The target was a YdhR family protein from Gammaproteobacteria.

Target sequence: MMELHSEWVEIMHIQVVTFSSDISRDDYEAMVLEGAPVWAAVPSLIIKHFVYNFEEHKFGGIYLWEDEESMQEYCKSDLFKSVIEHPAFSDHKSQIFEVHELGRIMQENK

Starting nanobody, numbered sequentially along the chain: QVQLVETGGGLVQPGGSLRLSCTASGFTFTHKFVTWYRQAPGKQRELVAVIWVRSGKTNYTDSVRGRFTISRDNTKNMVYLQMNSLKPEDTAVYYCNVGWLQSWGQGTQVTVSS

Folding the sequences together gives this model.
């Protein structure tokens, strides 16, 4: 039974980080494969999508966080600094959205 | 456990040159990107140069472009940073890092002073 009294309810957050790069497809794929287990170990990160558009030279990550505090700790981390300050990347942008709990849907796996 | 060792630092006059080396034990650089960072007294650590070891592709921050050259020797499993035309503002402890590794070695001190 969930306790529903006056305790704080965590609000999930989506973080969208994008940047530009002339990285090759092979180098990008190597970077993603090495990075996947690193981000898998980040506390309270529900999922990260490594996203790419080679035609427009745009790349990034879309993160779903369990709570704001964990997201903010990540944003202060050396891991995040290494991404946004990486010499191969430029024009970084970061946007943060709160996830409305009443509108969440999830389809079952087939 | 992965270990990275930086060597080649020293005291040099403005306009001088140094070559830093990054060596690793326990793995090869072949499928990695290797990054040189530096940290000056009272400043945050900053990225300086990156090399994608397999392709040889490199990138540099503006402050070192044209003066520093990052390179690799896959037969010796080494990555280098050739620093030319050194300036006092290049004074820092220099570190190498591999991929998304979340730990740091001791680094190597570079001091540029007349």
């Amino acid at each position: 039974m969930m306790e529903l009294h006056s305790e704080w309810v965590e609000i999930m957050h989506i973080q969208v980080v994008t940047f530009s790069s002339d990285i090759s497809r092979d180098d990008y794929e190597a970077m993603v494969l090495e990075g996947a287990p690193v981000w898998a170990a980040v506390p309270s990160l529900i999922i990260k999508h490594f996203v790419y558009n080679f035609e427009e030279h745009k790349f990034g990550g879309i993160y779903l966080w369990e709570d704001e505090e964990s997201m903010q700790e990540y944003c202060k981390s050396d891991l995040f600094k290494s991404v946004i300050e990486h010499p191969a990347f430029s024009d970084h942008k970061s946007q943060i959205f709160e996830v409305h709990e009443l509108g969440r849907i999830m389809q079952e796996n087939k | 456990q992965v270990q990275l060792v930086e060597t080649g630092g020293g005291l040099v006059q403005p306009g001088g040159s140094l070559r830093l080396s990054c060596t690793a034990s326990g793995f090869t650089f072949t499928h990695k990107f290797v990054t040189w960072y530096r940290q000056a007294p009272g400043k945050q650590r900053e990225l300086v140069a990156v090399i994608w070891v397999r392709s040889g592709k490199t990138n540099y921050t503006d402050s070192v472009r044209g003066r520093f050259t990052i390179s690799r020797d896959n037969t010796k499993n080494m990555v280098y940073l050739q620093m030319n035309s050194l300036k006092p503002e290049d004074t820092a402890v220099y570190y190498c890092n591999v991929g998304w590794l979340q730990s740091w070695g001791q680094g190597t001190q570079v001091t540029v002073s007349s």

All structures and effects on binding described here were computed, and none was measured.

In the first round, K57N in the binder's CDR2 was predicted to boost binding greatly. The lysine had formed a salt bridge with target D22, whereas the shorter asparagine hydrogen-bonded to target D27. Nearby, binder W52 gained a hydrogen bond to the D27 backbone and packing against target H86 and A88, so the benefit may have come from the whole loop seating better. This variant became the parent sequence.

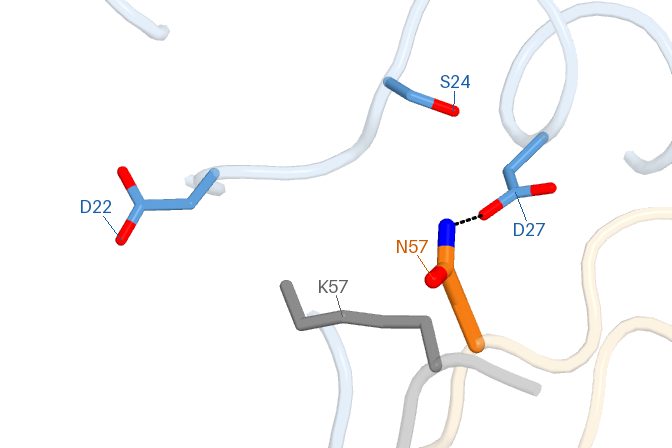
K57N near target D22, S24 and D27, with the old side chain in gray, the new one in orange and target residues in blue. Only one of the repeated predictions is pictured each time, with dashes for its possible hydrogen bonds; the text counts only contacts that most of the models share.

The second round paired S55T with G99F and scored far below the parent sequence. Binder S55 had hydrogen-bonded to target D27, and G99 in CDR3 had only grazed target E34. The variant could not be placed reliably on the target, leaving no new contacts to interpret.

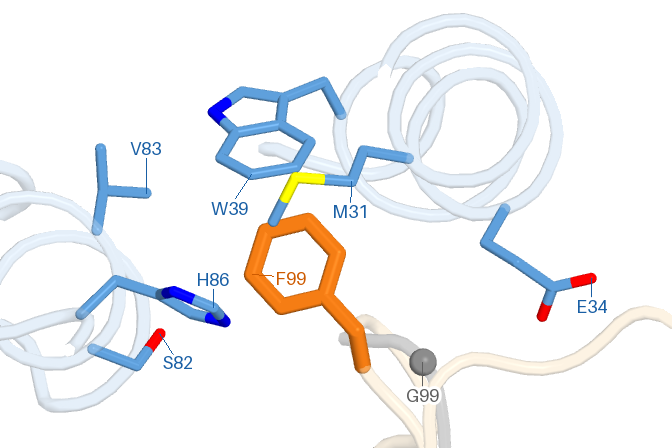
G99F laid onto the earlier pose, with target M31, E34, W39, S82, V83 and H86.

With S55T and G99H, predicted binding was much weaker, and the binding mode was again uncertain. Threonine keeps the hydroxyl that serine offered target D27, so replacing the small, flexible glycine with a ring seemed the more disruptive edit, although this round could not separate them.

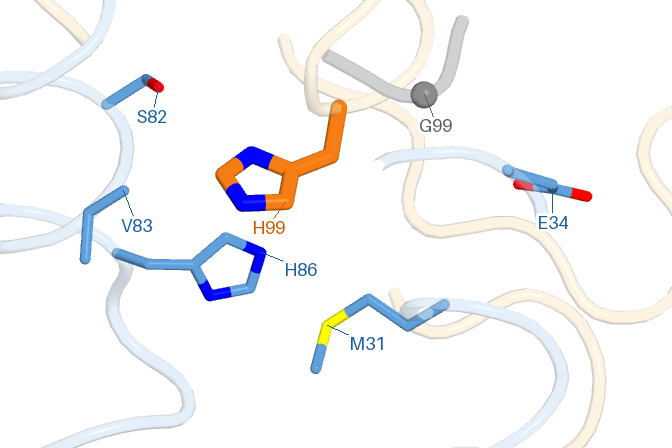
G99H among target M31, E34, S82, V83 and H86.

Round four combined K32R, W52F and N59H, which together were computed to be favorable. Arginine preserved the lysine's packing and salt bridge with target E34, and histidine lay against target P87 and A88 as asparagine had. Phenylalanine stayed on target D27 and M31 but gave up the tryptophan's backbone hydrogen bond and its reach to I23, H86 and A88. These contacts did not explain the gain or single out an edit, and all three entered the parent sequence.

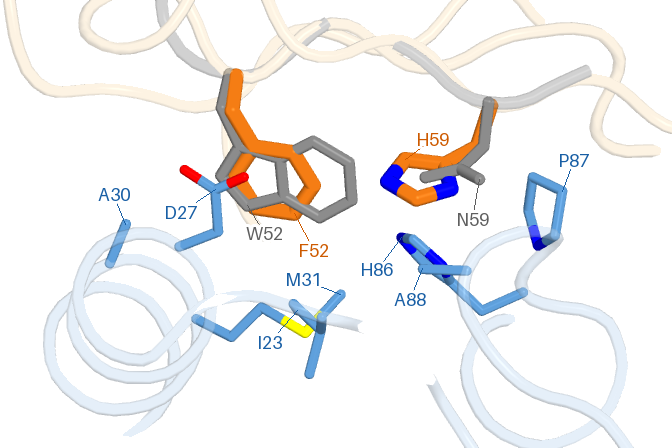
W52F and N59H with target I23, D27, A30, M31, H86, P87 and A88.

R54K left predicted binding essentially unchanged. Neither side chain held a steady contact with the target in this comparison, and the positive charge was conserved. The parent sequence kept its arginine.

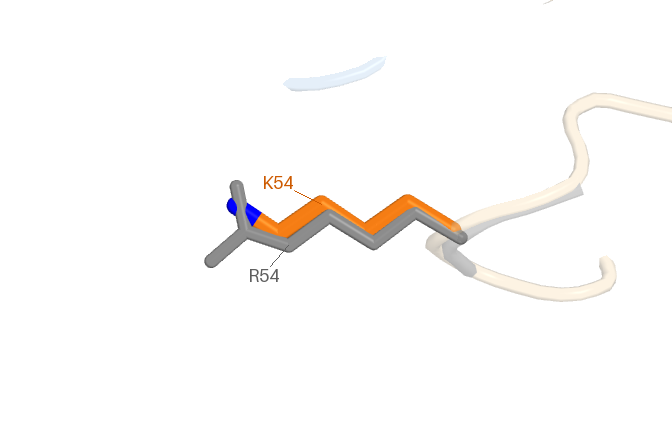
R54K, with no target residue close enough to be drawn.

In round six, V34N and S55T were predicted to stabilize the complex. Binder T55 kept the hydrogen bond to target D27 and also packed against it, plausibly helped by its extra methyl group. Binder position 34 made no lasting contact before or after, but nearby R32 gained packing on target A30 and L33 and a backbone hydrogen bond to E34. Binder Q44 lost its hydrogen bond to target K81.

Both edits joined the parent sequence. Threonine's acceptance here cast further suspicion on position 99 in rounds two and three, though the surrounding sequence had since changed.

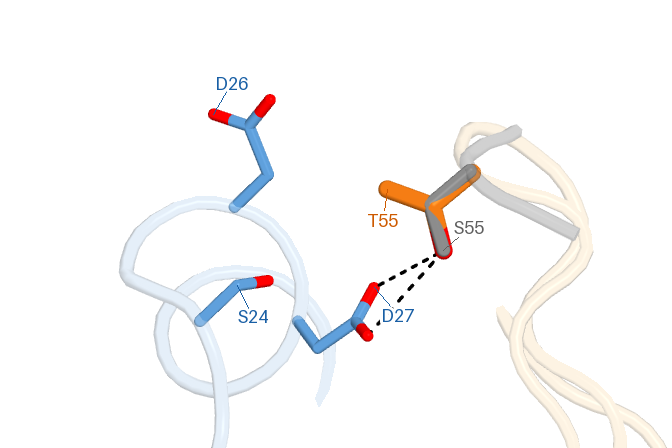
S55T beside target S24, D26 and D27.

The pair H31E and H59N scored below the parent sequence. Binder H31 had hydrogen-bonded to target E34, while the glutamate hardly reached it, as might be expected of like charges. Asparagine at binder position 59 still packed against target P87 and A88. The lost hydrogen bond was thus the more visible cost, though neither edit was tested alone.

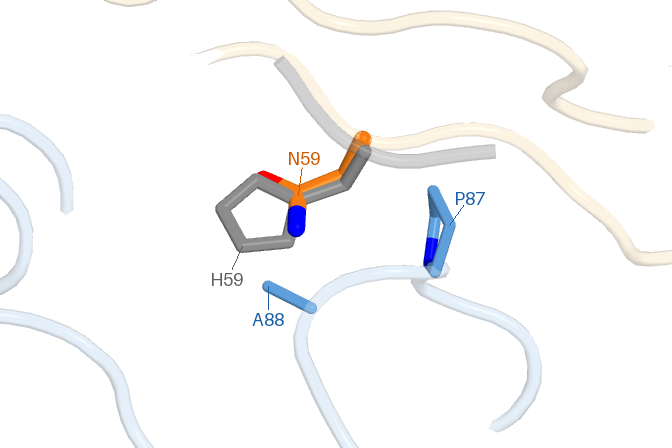
H59N next to target P87 and A88.

Round eight introduced F33P and F52A, which were predicted to diminish binding severely. The two binder rings had shared target A30 and M31, with F33 extending to E34 and F52 to D27. Removing both probably stripped away much of the nonpolar cover on this helix, and no dependable model of the complex emerged.

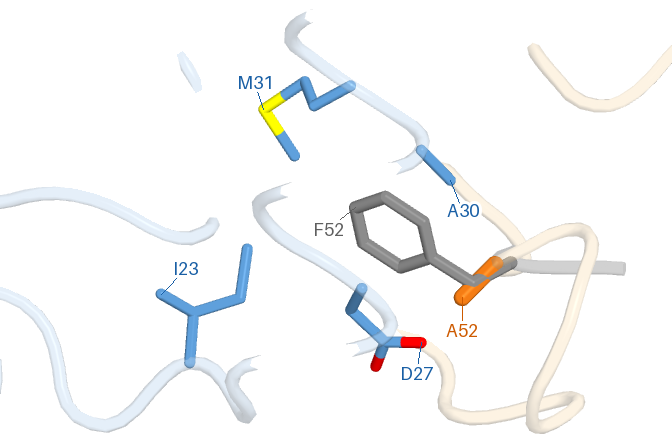
F52A with target I23, D27, A30 and M31.

T55P with G99N was computed to be highly unfavorable. The variant found no convincing position on the target, so any explanation rested on chemistry. Proline lacks the hydroxyl that binder T55 offered target D27, and both edits restrict the backbone in binding loops.

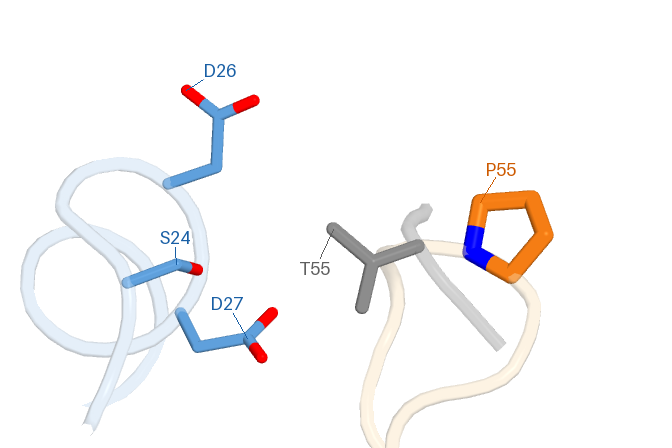
T55P laid onto the earlier pose, near target S24, D26 and D27.

In round ten, F33L, V50F and Q102R scored well below the parent sequence, by a wide margin and without a trustworthy pose. The edits shrank the binder side chain on target A30, M31 and E34, enlarged the one against H86 and P87, and put a charge beside nonpolar L79. Any of these could have spoiled the fit.

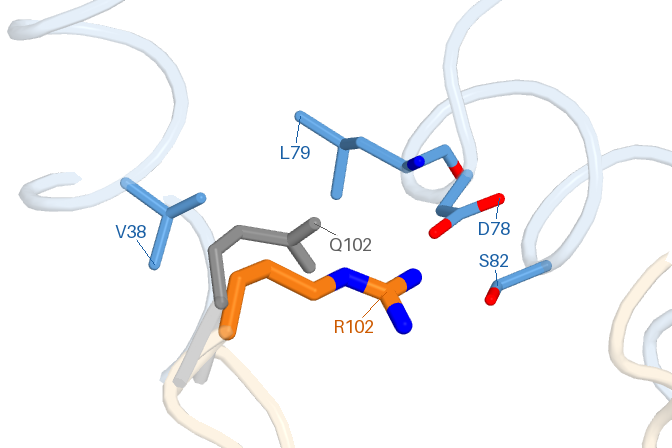
Q102R laid onto the earlier pose, with target V38, D78, L79 and S82.

For R32Y, F52H and H59I together, predicted binding was far weaker. Tyrosine could not reproduce the salt bridge from binder R32 to target E34, histidine brought a more polar ring to the position facing M31, and isoleucine replaced the flat ring on P87 and A88. The model was too uncertain to show which mattered.

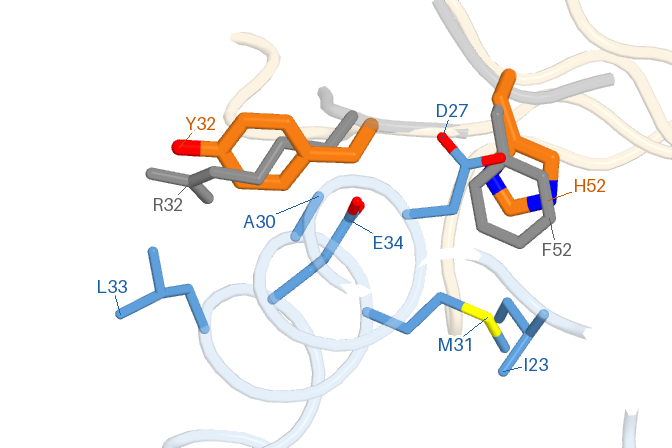
R32Y and F52H with target I23, D27, A30, M31, L33 and E34.

Round twelve's R32P, F33L and G99D were predicted to destabilize the complex greatly. Proline still touched target A30 and E34 but lost the packing on L33, the salt bridge and the backbone hydrogen bond. The binder's new leucine reached only E34, letting go of A30 and M31, and its aspartate sat at the fringe of target E34 and V38, where it may have been repelled by the glutamate.

Elsewhere, binder Y37 lost its hydrogen bond to target S82 and Q102 left L79. New contacts from binder Q44 to target K81 and from L101 to D78 evidently did not compensate.

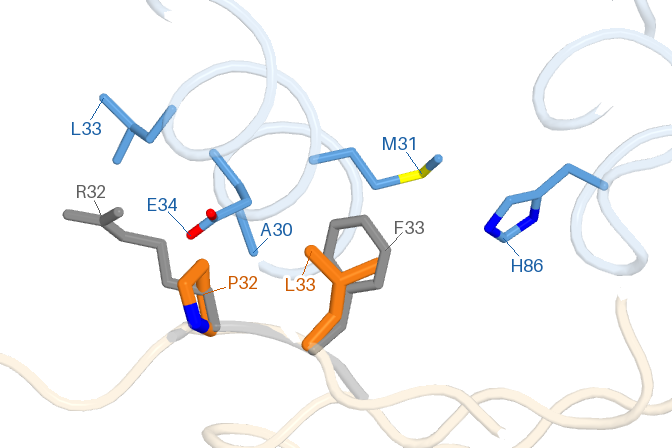
R32P and F33L with target A30, M31, L33, E34 and H86.

The single edit Q102Y was computed to be unfavorable. The glutamine had rested on target L79, but the tyrosine found no steady partner, and binder W100 also lost touch with L79. Although binder Q44 regained its hydrogen bond to target K81, the larger ring seemed to loosen CDR3's hold on this helix.

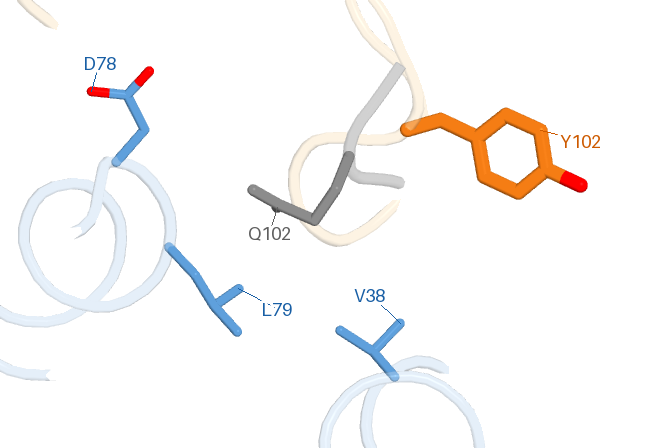
Q102Y near target V38, D78 and L79.

F33N and F52T were predicted to diminish binding sharply, and the variant's placement was unreliable. As in round eight, both binder rings over target A30 and M31 were gone. Small polar side chains were presumably poor substitutes against alanine and methionine.

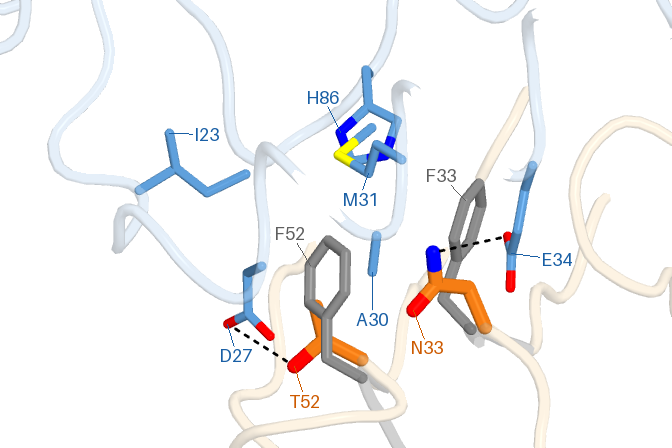
F33N and F52T with target I23, D27, A30, M31, E34 and H86.

In round fifteen, H31R, F52Y and G99H scored far below the parent sequence. Binder R31 formed a salt bridge with target E34 in place of a hydrogen bond, Y52 hydrogen-bonded to target H86, and H99 made no stable contact. However, binder residues 33 and 52 both came off target M31, and W100 exchanged its hydrogen bond to the M31 backbone for one to S82, which binder Y37 no longer bonded. The new polar contacts apparently could not repay the weaker hold on M31.

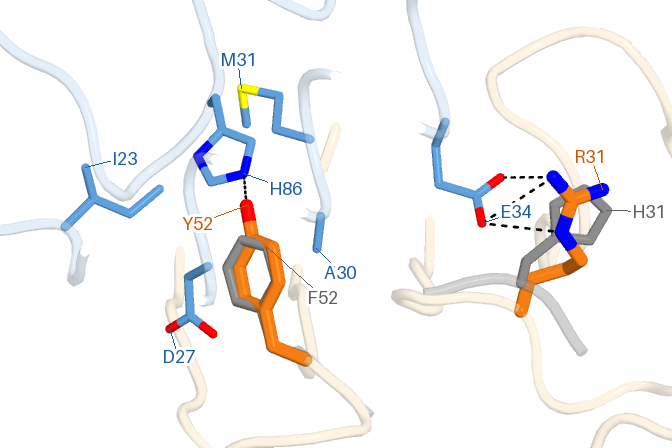
F52Y and H31R with target I23, D27, A30, M31, E34 and H86.

With R32S alone, predicted binding was weaker. Serine kept the packing on target A30 and the backbone hydrogen bond to E34, but swapped the salt bridge for a hydrogen bond and fell short of target L33. Binder F33 also lost E34, while F52 traded A30 for target I23 and H86. This suggested that arginine's length and charge both helped seat the binder.

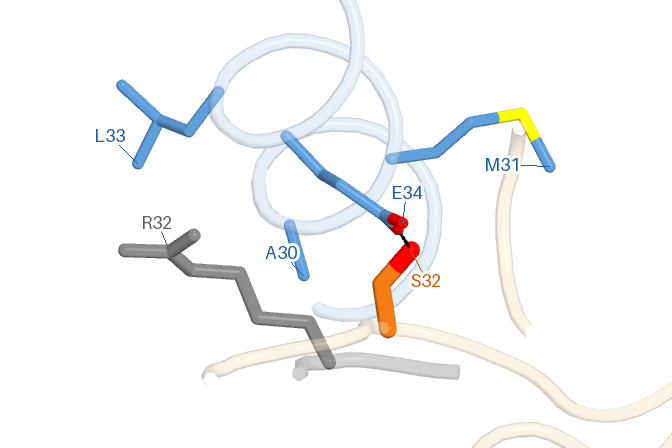
R32S beside target A30, M31, L33 and E34.

F33V together with R54Q was predicted to destabilize the complex heavily. Valine held none of the phenylalanine's contacts with target A30, M31 and E34, and binder R32 lost its packing on A30 and L33 and its backbone hydrogen bond. Binder R54, free in round five, formed a salt bridge with target D26 in the current parent sequence, and glutamine lost it. The disruption around CDR1 pointed toward F33V, but either edit could have contributed.

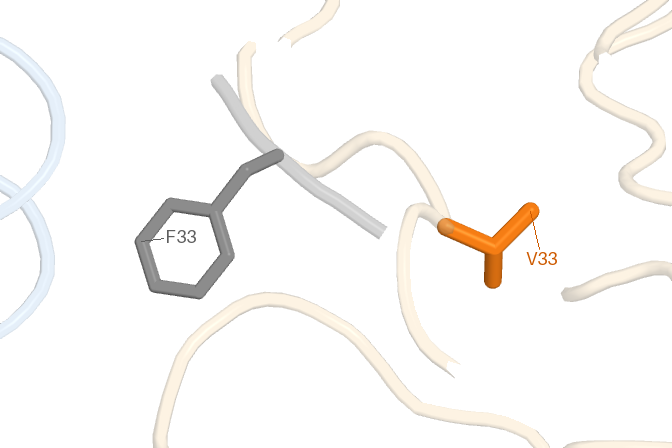
F33V, with the old binder laid onto the new pose and no target residue close enough to be drawn.

Round eighteen's F52N, H59W and G99Y were computed to be strongly unfavorable. Binder N52 hydrogen-bonded to target D27 but abandoned A30 and M31. W59 spread from target P87 and A88 to D27 and H86, while Y99 packed against M31, S82 and H86 and hydrogen-bonded to the S82 backbone. Meanwhile, binder R32 lost target L33 and its salt bridge with E34, and F33 moved from E34 toward D27. The large rings thus made contacts of their own, but possibly by displacing more valuable ones.

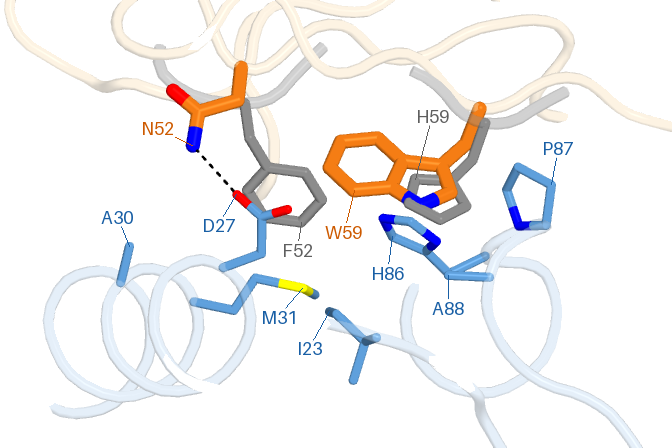
H59W and F52N with target I23, D27, A30, M31, H86, P87 and A88.

The best design overall was the parent sequence from round six, carrying K32R, V34N, W52F, S55T, K57N and N59H. It scored far above the starting nanobody, and its interface was modelled with confidence.

Final sequence: QVQLVETGGGLVQPGGSLRLSCTASGFTFTHRFNTWYRQAPGKQRELVAVIFVRTGNTHYTDSVRGRFTISRDNTKNMVYLQMNSLKPEDTAVYYCNVGWLQSWGQGTQVTVSS

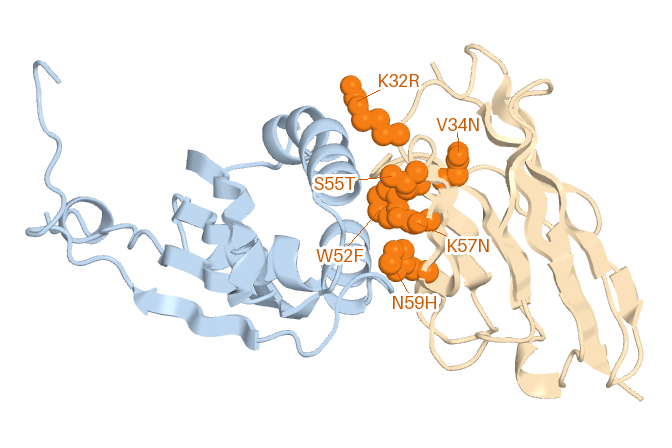
The whole final complex, with the target in pale blue, the binder in pale orange and side chains that differ from the start as orange spheres.

The predictions favored nonpolar cover over target A30 and M31, supplied by phenylalanines at binder positions 33 and 52. Binder W100, never edited, lay between the helix bearing target M31 to W39 and the stretch from L79 to H86, and hydrogen-bonded to the M31 backbone. Binder V50 and H59 covered the loop around target P87, while framework residues Y37, Q44, R45 and L47 met target K81, S82 and P87.

Around this core, the target's acidic residues were best matched by donors and positive charges. The favored binder had a long, basic R32 and the donor H31 at target E34, short polar T55 and N57 at D27, and R54 near D26. Glutamine at binder position 102 suited target L79 better than tyrosine did.

The predictions argued against shortening binder R32, bringing acidic side chains near target E34, replacing the ring at binder position 33, or making position 52 small or polar. They also favored keeping binder G99, since every variant that replaced it scored much lower, although always alongside other edits. Most of these preferences were inferred from combined edits, with the most direct support for N57, R32 and Q102.